Side-chain changes in a minibinder against an endonuclease/exonuclease/phosphatase family protein

The binder covers an exposed strand edge, the hydrophobic and acidic side chains beside it, and a neighboring loop on its target, an endonuclease/exonuclease/phosphatase family protein from the Terrabacteria group. The first strand of this 77-residue minibinder pairs with that edge, while its first helix lies against the loop.

Target sequence: MCTHLEPTSPAVQVAQGNELIAGPANTNLPLIIIGDFNSNASGTGTPTYGNFINAGFRDVWVEVGKGQGFTCCQGSDLLNAVSSLNRRIDFILLKNGWNPIVADVVGEEQHDRTSTALWPSNHAGVFASLQL

Starting binder: MLTIKVFPFKLMGSLEAAEQMVKLAAKKAGLDPKRIKIITDKILEDFEKADVILILKDGKAWYVFVTIKYQKPFKEV

Computed backbone of the complex, before any changes:
């Protein structure tokens, strides 16, 4: 499953998260949910991340990640000279049988920029190796 | 045993930036980036609120590359 939750309205974002949890993600099948949740894993801002964890989803980064794992945000024009990542809002969430092996963030280092000094994205990518 | 490598990442409206992200993802997965094709023109429209998924099999492993939906299509850049 892939999602992009509401970035500006906490009430809308919470409702979107609850709709996923009660609907398509309410399954006993092996499930991977990925995307930009716009909810800070630190617990600041919206309760959406916590709602997924409380519903029994496992965060790959918590289990096998190293370091802070910040994913957001570089400047929207990709031109900020120094990394400005300071929140973890992009997740790989697991349900029912998936075993995370490794996780990493990608595109976040100063040398990951292009030869024209562009960041690869305004979010770091999240990488995981998973076994079922 | 099923092993999946998952790489959700956000594509930007710059093809240069997107190619760099794919290169970095391929390197992380231990793949030759020349074997990965960016499909950016119509795929974002086929997934109303989902991202583009690229699936590659190499030996016994499946590689799943997933992009987060982007508001602007790459064809404009």
């Amino acid at each position: 499953m892939c999602t992009h939750l509401e970035p500006t309205s906490p009430a809308v974002q919470v409702a979107q998260g609850n709709e996923l949890i009660a609907g398509p993600a309410n399954t006993n099948l092996p499930l991977i949910i990925i995307g930009d949740f716009n909810s800070n894993a630190s617990g600041t801002g919206t309760p959406t991340y916590g709602n997924f964890i409380n519903a029994g989803f496992r965060d790959v980064w918590v289990e096998v990640g190293k370091g802070q794992g910040f994913t957001c945000c570089q400047g929207s024009d990709l031109l900020n000279a120094v990394s400005s990542l300071n929140r973890r809002i992009d997740f790989i969430l697991l349900k029912n049988g998936w075993n995370p092996i490794v996780a990493d963030v990608v595109g976040e280092e100063q040398h990951d920029r292009t030869s024209t000094a562009l960041w690869p994205s305004n979010h770091a990518g999240v990488f995981a190796s998973l076994q079922l | 045993m099923l092993t999946i490598k998952v790489f959700p990442f956000k594509l930007m409206g710059s093809l240069e930036a997107a190619e760099q992200m794919v290169k970095l993802a391929a390197k992380k997965a231990g793949l030759d980036p020349k074997r990965i094709k960016i499909i950016t023109d119509k795929i974002l429209e086929d997934f109303e609120k989902a991202d583009v998924i690229l699936i590659l099999k190499d030996g016994k492993a499946w590689y799943v590359f997933v992009t987060i939906k982007y508001q602007k299509p790459f064809k404009e850049v």

All structures and binding changes here are computed predictions, not experimental observations. Each step changes the current lead, the best binder so far.

The first step is Leu2Met. The binder's Leu2 rests against the target's Leu132, and their backbones hydrogen-bond. According to the structural model, the change leaves binding essentially unaffected. Methionine keeps both interactions, suggesting that either hydrophobic side chain serves. The starting binder remains the current lead.

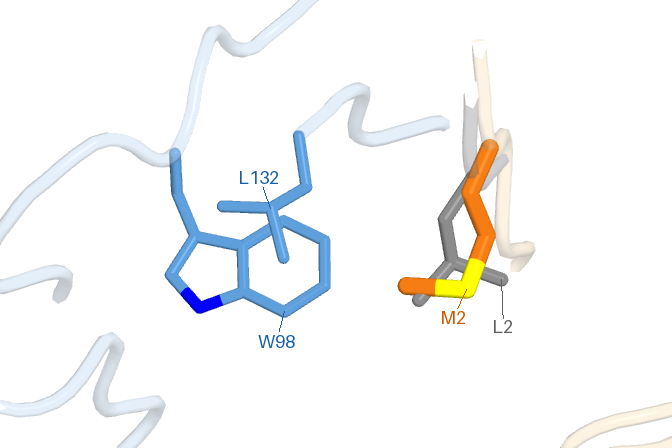
Leu2Met beside target Trp98 and Leu132, with the old side chain gray, the new one orange and target residues blue. Only one of the repeated predictions is pictured each time, with dashes for its possible hydrogen bonds; the text counts only contacts that most of the models share.

Met21Asn/Lys28Ile alters the helix, where Met21 touches target Pro120, and Lys28 meets target Val106 and Phe127 and forms a salt bridge with Asp104. Here is what the pair is predicted to do: it lowers affinity. The variant cannot be placed reliably, so lost hydrophobic contact and lost charge pairing are only possible explanations.

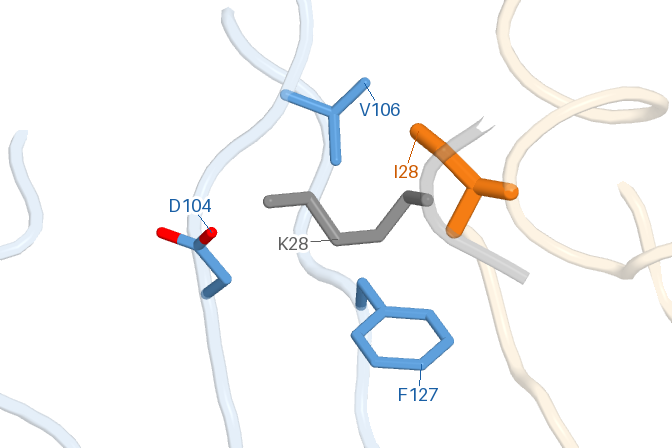
Lys28Ile with target Asp104, Val106 and Phe127.

Next comes Pro8Lys/Ile68Pro. Pro8, in the pairing strand, touches target Ile34, Ile92 and Val126, while loop residue Ile68 has no lasting target contact. In the model, the pair appears highly beneficial to binding, and both changes enter the current lead. Lys8 keeps the backbone bond to target Val126, runs along Ile34 and Gly35, and forms a salt bridge with Asp90. The binder's Lys10 trades its salt bridge with target Asp36 for a hydrogen bond to Asn122. The new charge pair is a plausible cause, though this step does not separate the two changes.

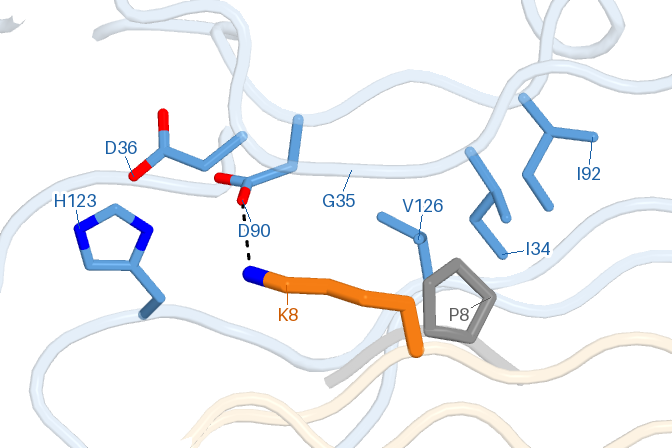
Pro8Lys with target Ile34, Gly35, Asp90 and Val126.

Phe7Gly changes a strand residue lying against target Val106, Gly125, Val126 and Phe127. On a quick computational pass, it seems to hurt binding badly. No dependable pose emerges, but glycine probably both removes hydrophobic contact and loosens the strand.

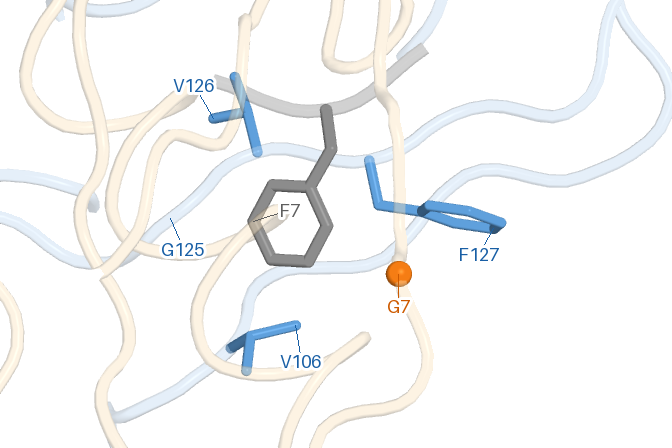
Phe7Gly, overlaid on the earlier pose, with target Val106, Gly125, Val126 and Phe127.

Lys5Tyr replaces a strand lysine that leans on target Phe127. In simulations of the complex, this variant binds far less favorably than the current lead. Tyrosine still touches Phe127 and adds target Ser129, so the contacts do not explain the drop.

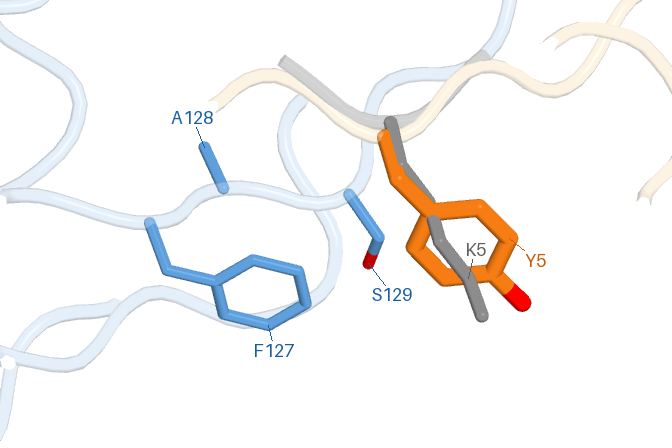
Lys5Tyr with target Phe127, Ala128 and Ser129.

Lys8Met swaps the partner of target Asp90 for an uncharged chain of similar length. The change decreases the binder's predicted affinity. Methionine preserves the packing and backbone bond and touches Asp90, but cannot form a salt bridge, which suggests that the charge matters.

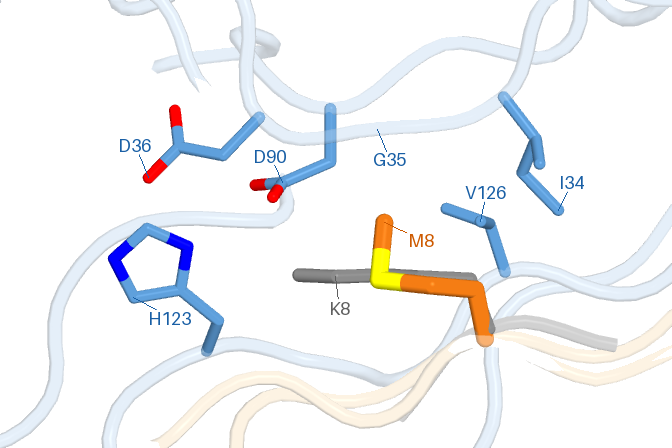
Lys8Met with target Ile34, Gly35, Asp90 and Val126.

Lys8Met/Met21Lys repeats that swap beside target Asp90 and changes the helix methionine that rests on target Val106, Pro120 and Ser121. According to the structural model, the pair greatly decreases binding. The pose is uncertain. The loss exceeds that of Lys8Met alone, perhaps because Lys21 brings a charge into a largely nonpolar contact.

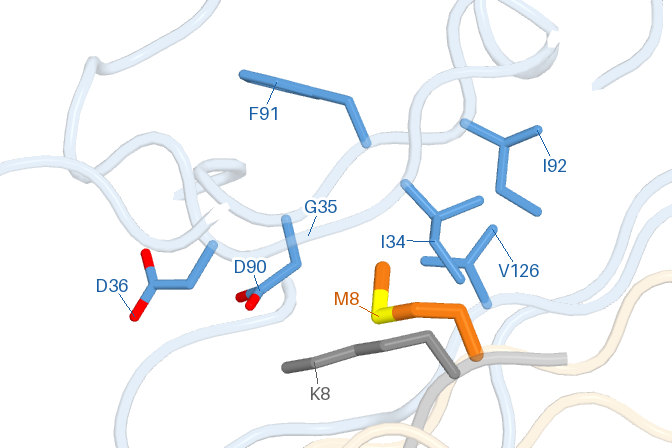
Lys8Met with target Ile34, Asp90, Phe91 and Ile92.

In Lys10His/Val77Glu, the strand's Lys10 starts out hydrogen-bonded to target Ser121 and Asn122 and touching His123; terminal Val77 has no stable target partner. The computed effect is much lower affinity. His10 retains the backbone bond to Ser121 and the His123 contact but misses Asn122, possibly for lack of reach. Glu77 finds no partner, though its contribution cannot be excluded.

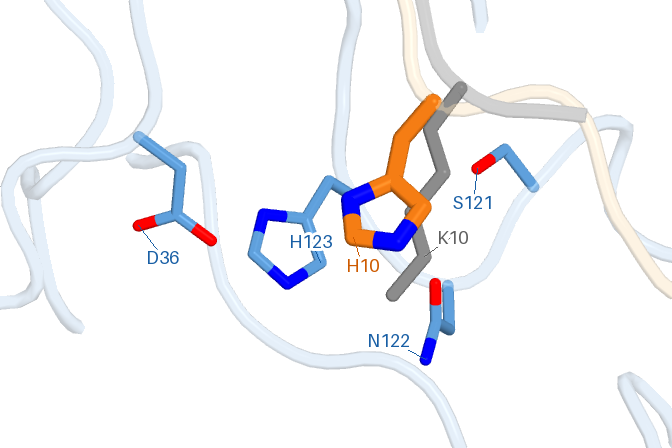
Lys10His with target Asp36, Ser121, Asn122 and His123.

Gln20Trp/Glu76Gln follows. In the helix, Gln20 hydrogen-bonds to the backbone of target Asp112 and touches Thr114 and Pro120, while Glu76 in the tail makes no regular contact. The pair appears detrimental to modelled binding. Tryptophan reproduces glutamine's interactions and Gln76 stays free, so the contacts offer no clear reason.

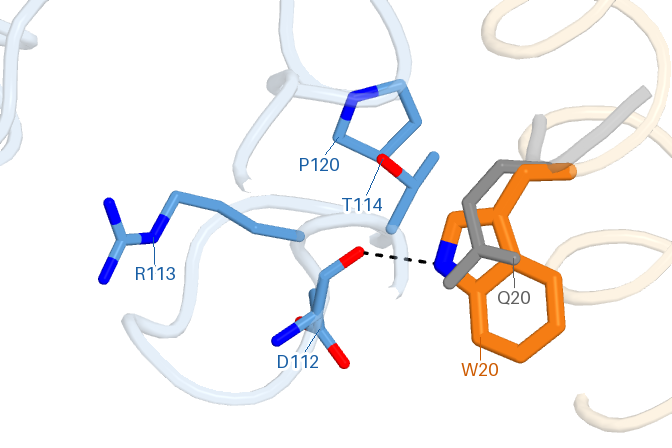
Gln20Trp with target Asp112, Arg113, Thr114 and Pro120.

Lys10Asn shortens the side chain that reaches target Asn122 and His123. A quick look at the prediction suggests that it hurts binding severely. Like histidine, asparagine holds on to target Ser121 and His123 but loses Asn122, again pointing to a need for lysine's length or charge. The binder's second strand also loses contacts with target Cys2 and His4.

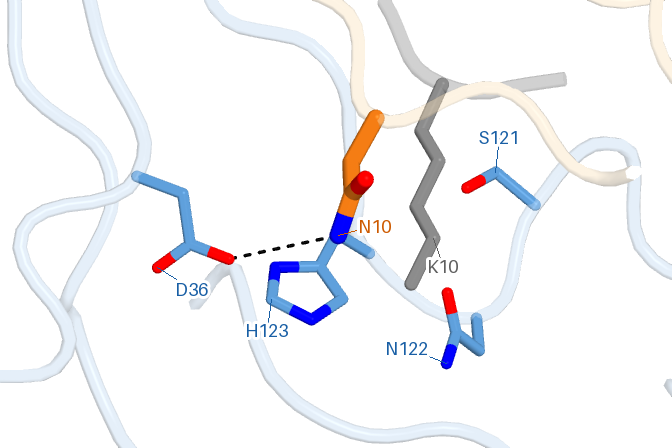
Lys10Asn with target Asp36, Ser121, Asn122 and His123.

Met1Asn/Val6Lys changes Met1, which touches target Gln131, and the strand's Val6, which sits among target Ile34, Ile92, Ala128 and Leu130. In simulations, the variant binds far less favorably than the current lead, and its placement is unreliable. Burying lysine in that hydrophobic patch is a likely cost, although neither change is tested alone.

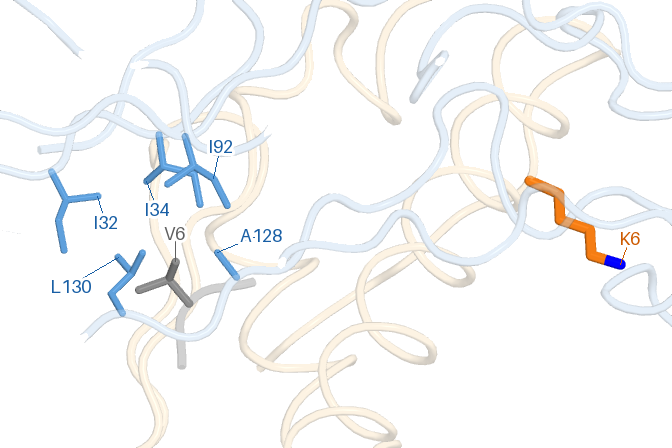
Val6Lys, overlaid on the earlier pose, with target Ile32, Ile34, Ile92, Ala128 and Leu130.

Ala17Leu/Val77Ile enlarges both a helix residue facing target Pro120 and the free terminal residue. Together the changes sharply decrease the binder's predicted affinity. Leu17 adds contact with target Leu118, but the binder's Glu16 loses its hydrogen bonds to target Thr114 and Thr116. The extra bulk may shift the helix against the loop; Ile77 remains unengaged.

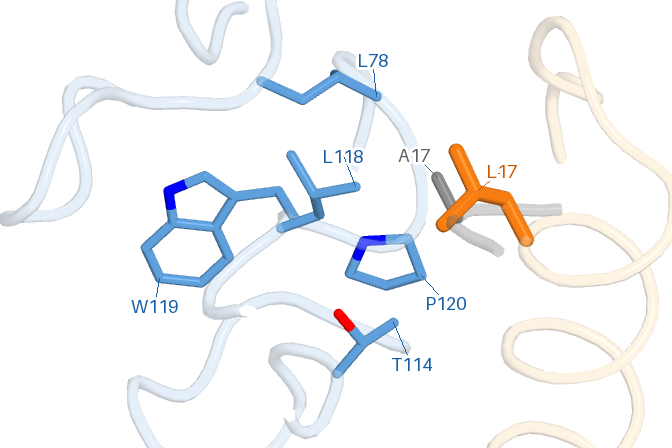
Ala17Leu with target Thr114, Leu118 and Pro120.

Lys8Tyr/Val77Arg replaces the lysine paired with target Asp90, along with the same terminal valine. According to the structural model, binding decreases steeply. Tyr8 hydrogen-bonds to the backbone of target Asp36, but the salt bridge is gone, and the binder's Val6 loses target Ile34, Ile92 and Leu130. The ring may disturb the strand's seating. Arg77 makes no lasting contact.

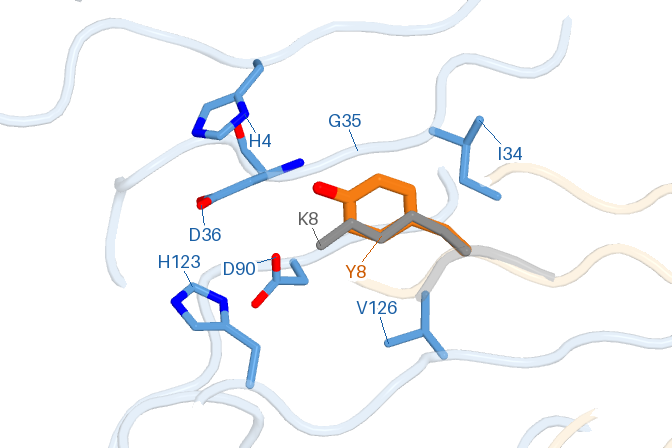
Lys8Tyr with target Ile34, Asp36, Asp90 and Val126.

Lys8Leu puts a branched hydrophobic residue where lysine meets target Ile34, Gly35, Asp90 and Val126. Here is what it does in the model: it lowers affinity greatly. Leucine keeps the backbone bond but gives up the salt bridge and the packing against Ile34 and Val126, which may be why it fares worse than methionine.

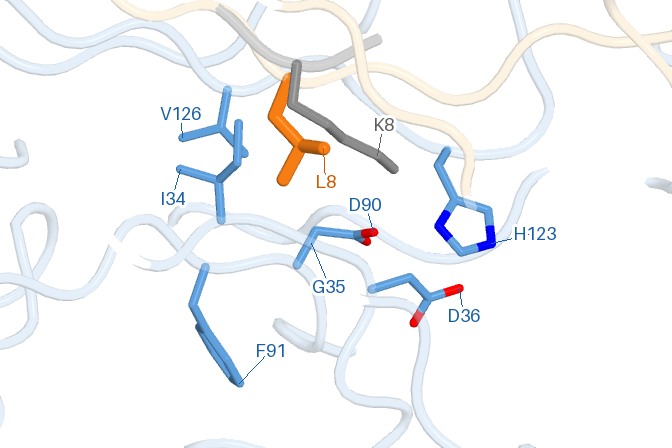
Lys8Leu with target Ile34, Gly35, Asp90 and Val126.

Glu76Lys reverses the charge of a tail residue with no consistent target contact. The change appears inconsequential for predicted binding, presumably because lysine does not engage the target either. The current lead keeps Glu76.

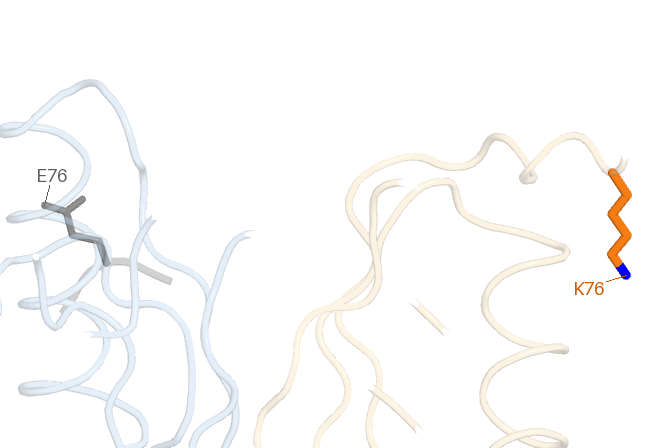
Glu76Lys, with the old binder overlaid on the new pose and no target residue near enough to draw.

Lys8Gln/Glu76Asp offers target Asp90 a neutral polar partner in place of lysine and shortens that free tail residue. A quick computational pass suggests serious harm to binding. Gln8 hydrogen-bonds to target Asp90 and the Gly35 backbone, while Asp76 stays out of the interface. As with the other replacements of Lys8, neutral contacts seem a poor substitute for the charge pair.

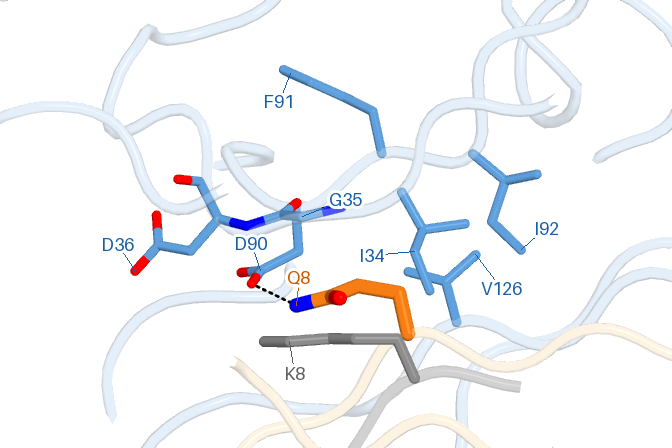
Lys8Gln with target Ile34, Gly35, Asp90 and Val126.

Glu16Met changes a helix residue that hydrogen-bonds to target Thr114 and Thr116 and touches Leu118. In simulations, the variant binds about as favorably as the current lead, which keeps Glu16. Methionine touches only Thr116, so those hydrogen bonds may add little net benefit, as is common where water competes for them.

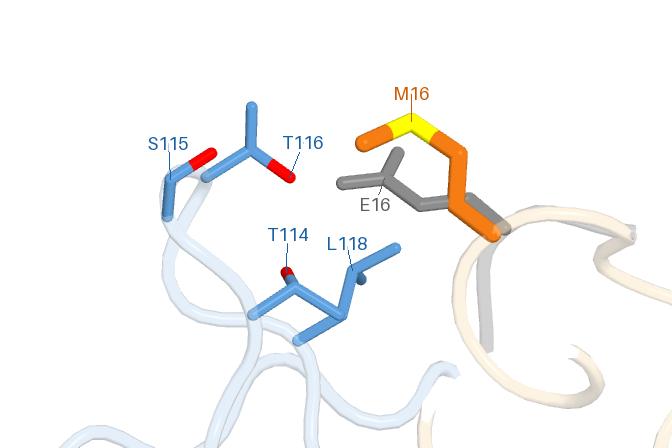
Glu16Met with target Thr114, Ser115, Thr116 and Leu118.

Phe7Leu puts a smaller hydrophobic side chain where the ring meets target Val106, Gly125, Val126 and Phe127. The change increases the binder's predicted affinity and joins the current lead. Leu7 touches only Phe127, so the contacts do not account for the gain. Leucine may fit more easily while preserving the hydrophobic cover that glycine lacks.

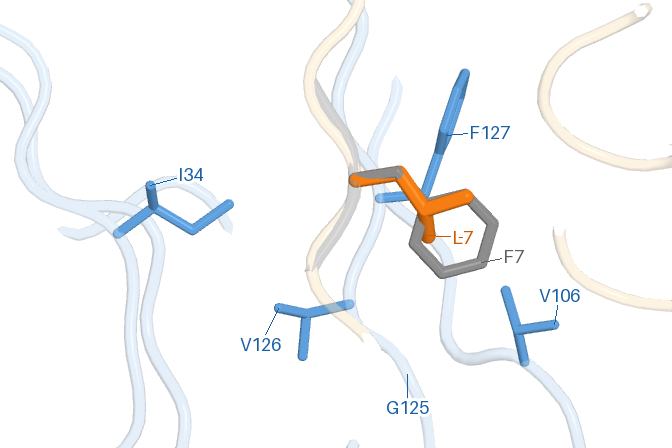
Phe7Leu with target Val106, Gly125, Val126 and Phe127.

The best design overall carries Phe7Leu/Pro8Lys/Ile68Pro. It has a confidently modelled interface and is predicted to bind far better than the starting binder.

Final binder: MLTIKVLKFKLMGSLEAAEQMVKLAAKKAGLDPKRIKIITDKILEDFEKADVILILKDGKAWYVFVTPKYQKPFKEV

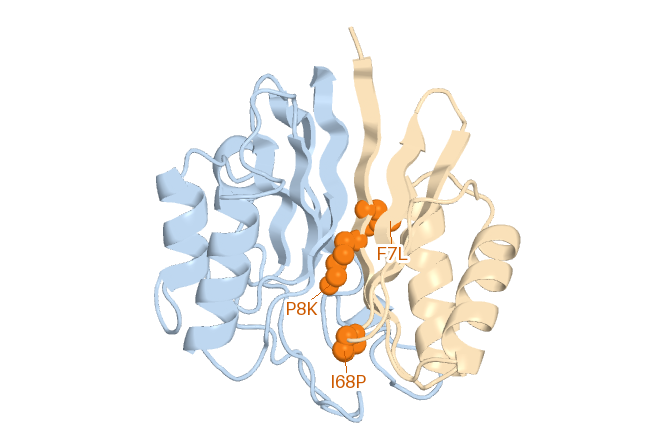
The final complex, with the target pale blue, the binder pale orange and side chains that differ from the start as orange spheres.

The predictions favor a binder whose strand pairs with the target's edge through the backbone at positions 2, 4, 6 and 8. They favor lysine at position 8, where a long chain passes target Ile34 and delivers a positive charge to Asp90, and lysine at position 10, which reaches target Asn122. Position 7 does best with leucine, ahead of phenylalanine and far ahead of glycine, and position 5 prefers lysine to tyrosine.

Paired changes suggest, less firmly, keeping binder positions 6 and 21 hydrophobic, position 17 small, glutamine at 20, and lysine at 28 beside target Asp104. Positions 2, 16 and 76 tolerate the single changes tried. The models argue against neutral residues at position 8, shorter ones at 10, glycine at 7 and, more tentatively, charges in the hydrophobic contacts or added bulk where the helix meets target Pro120.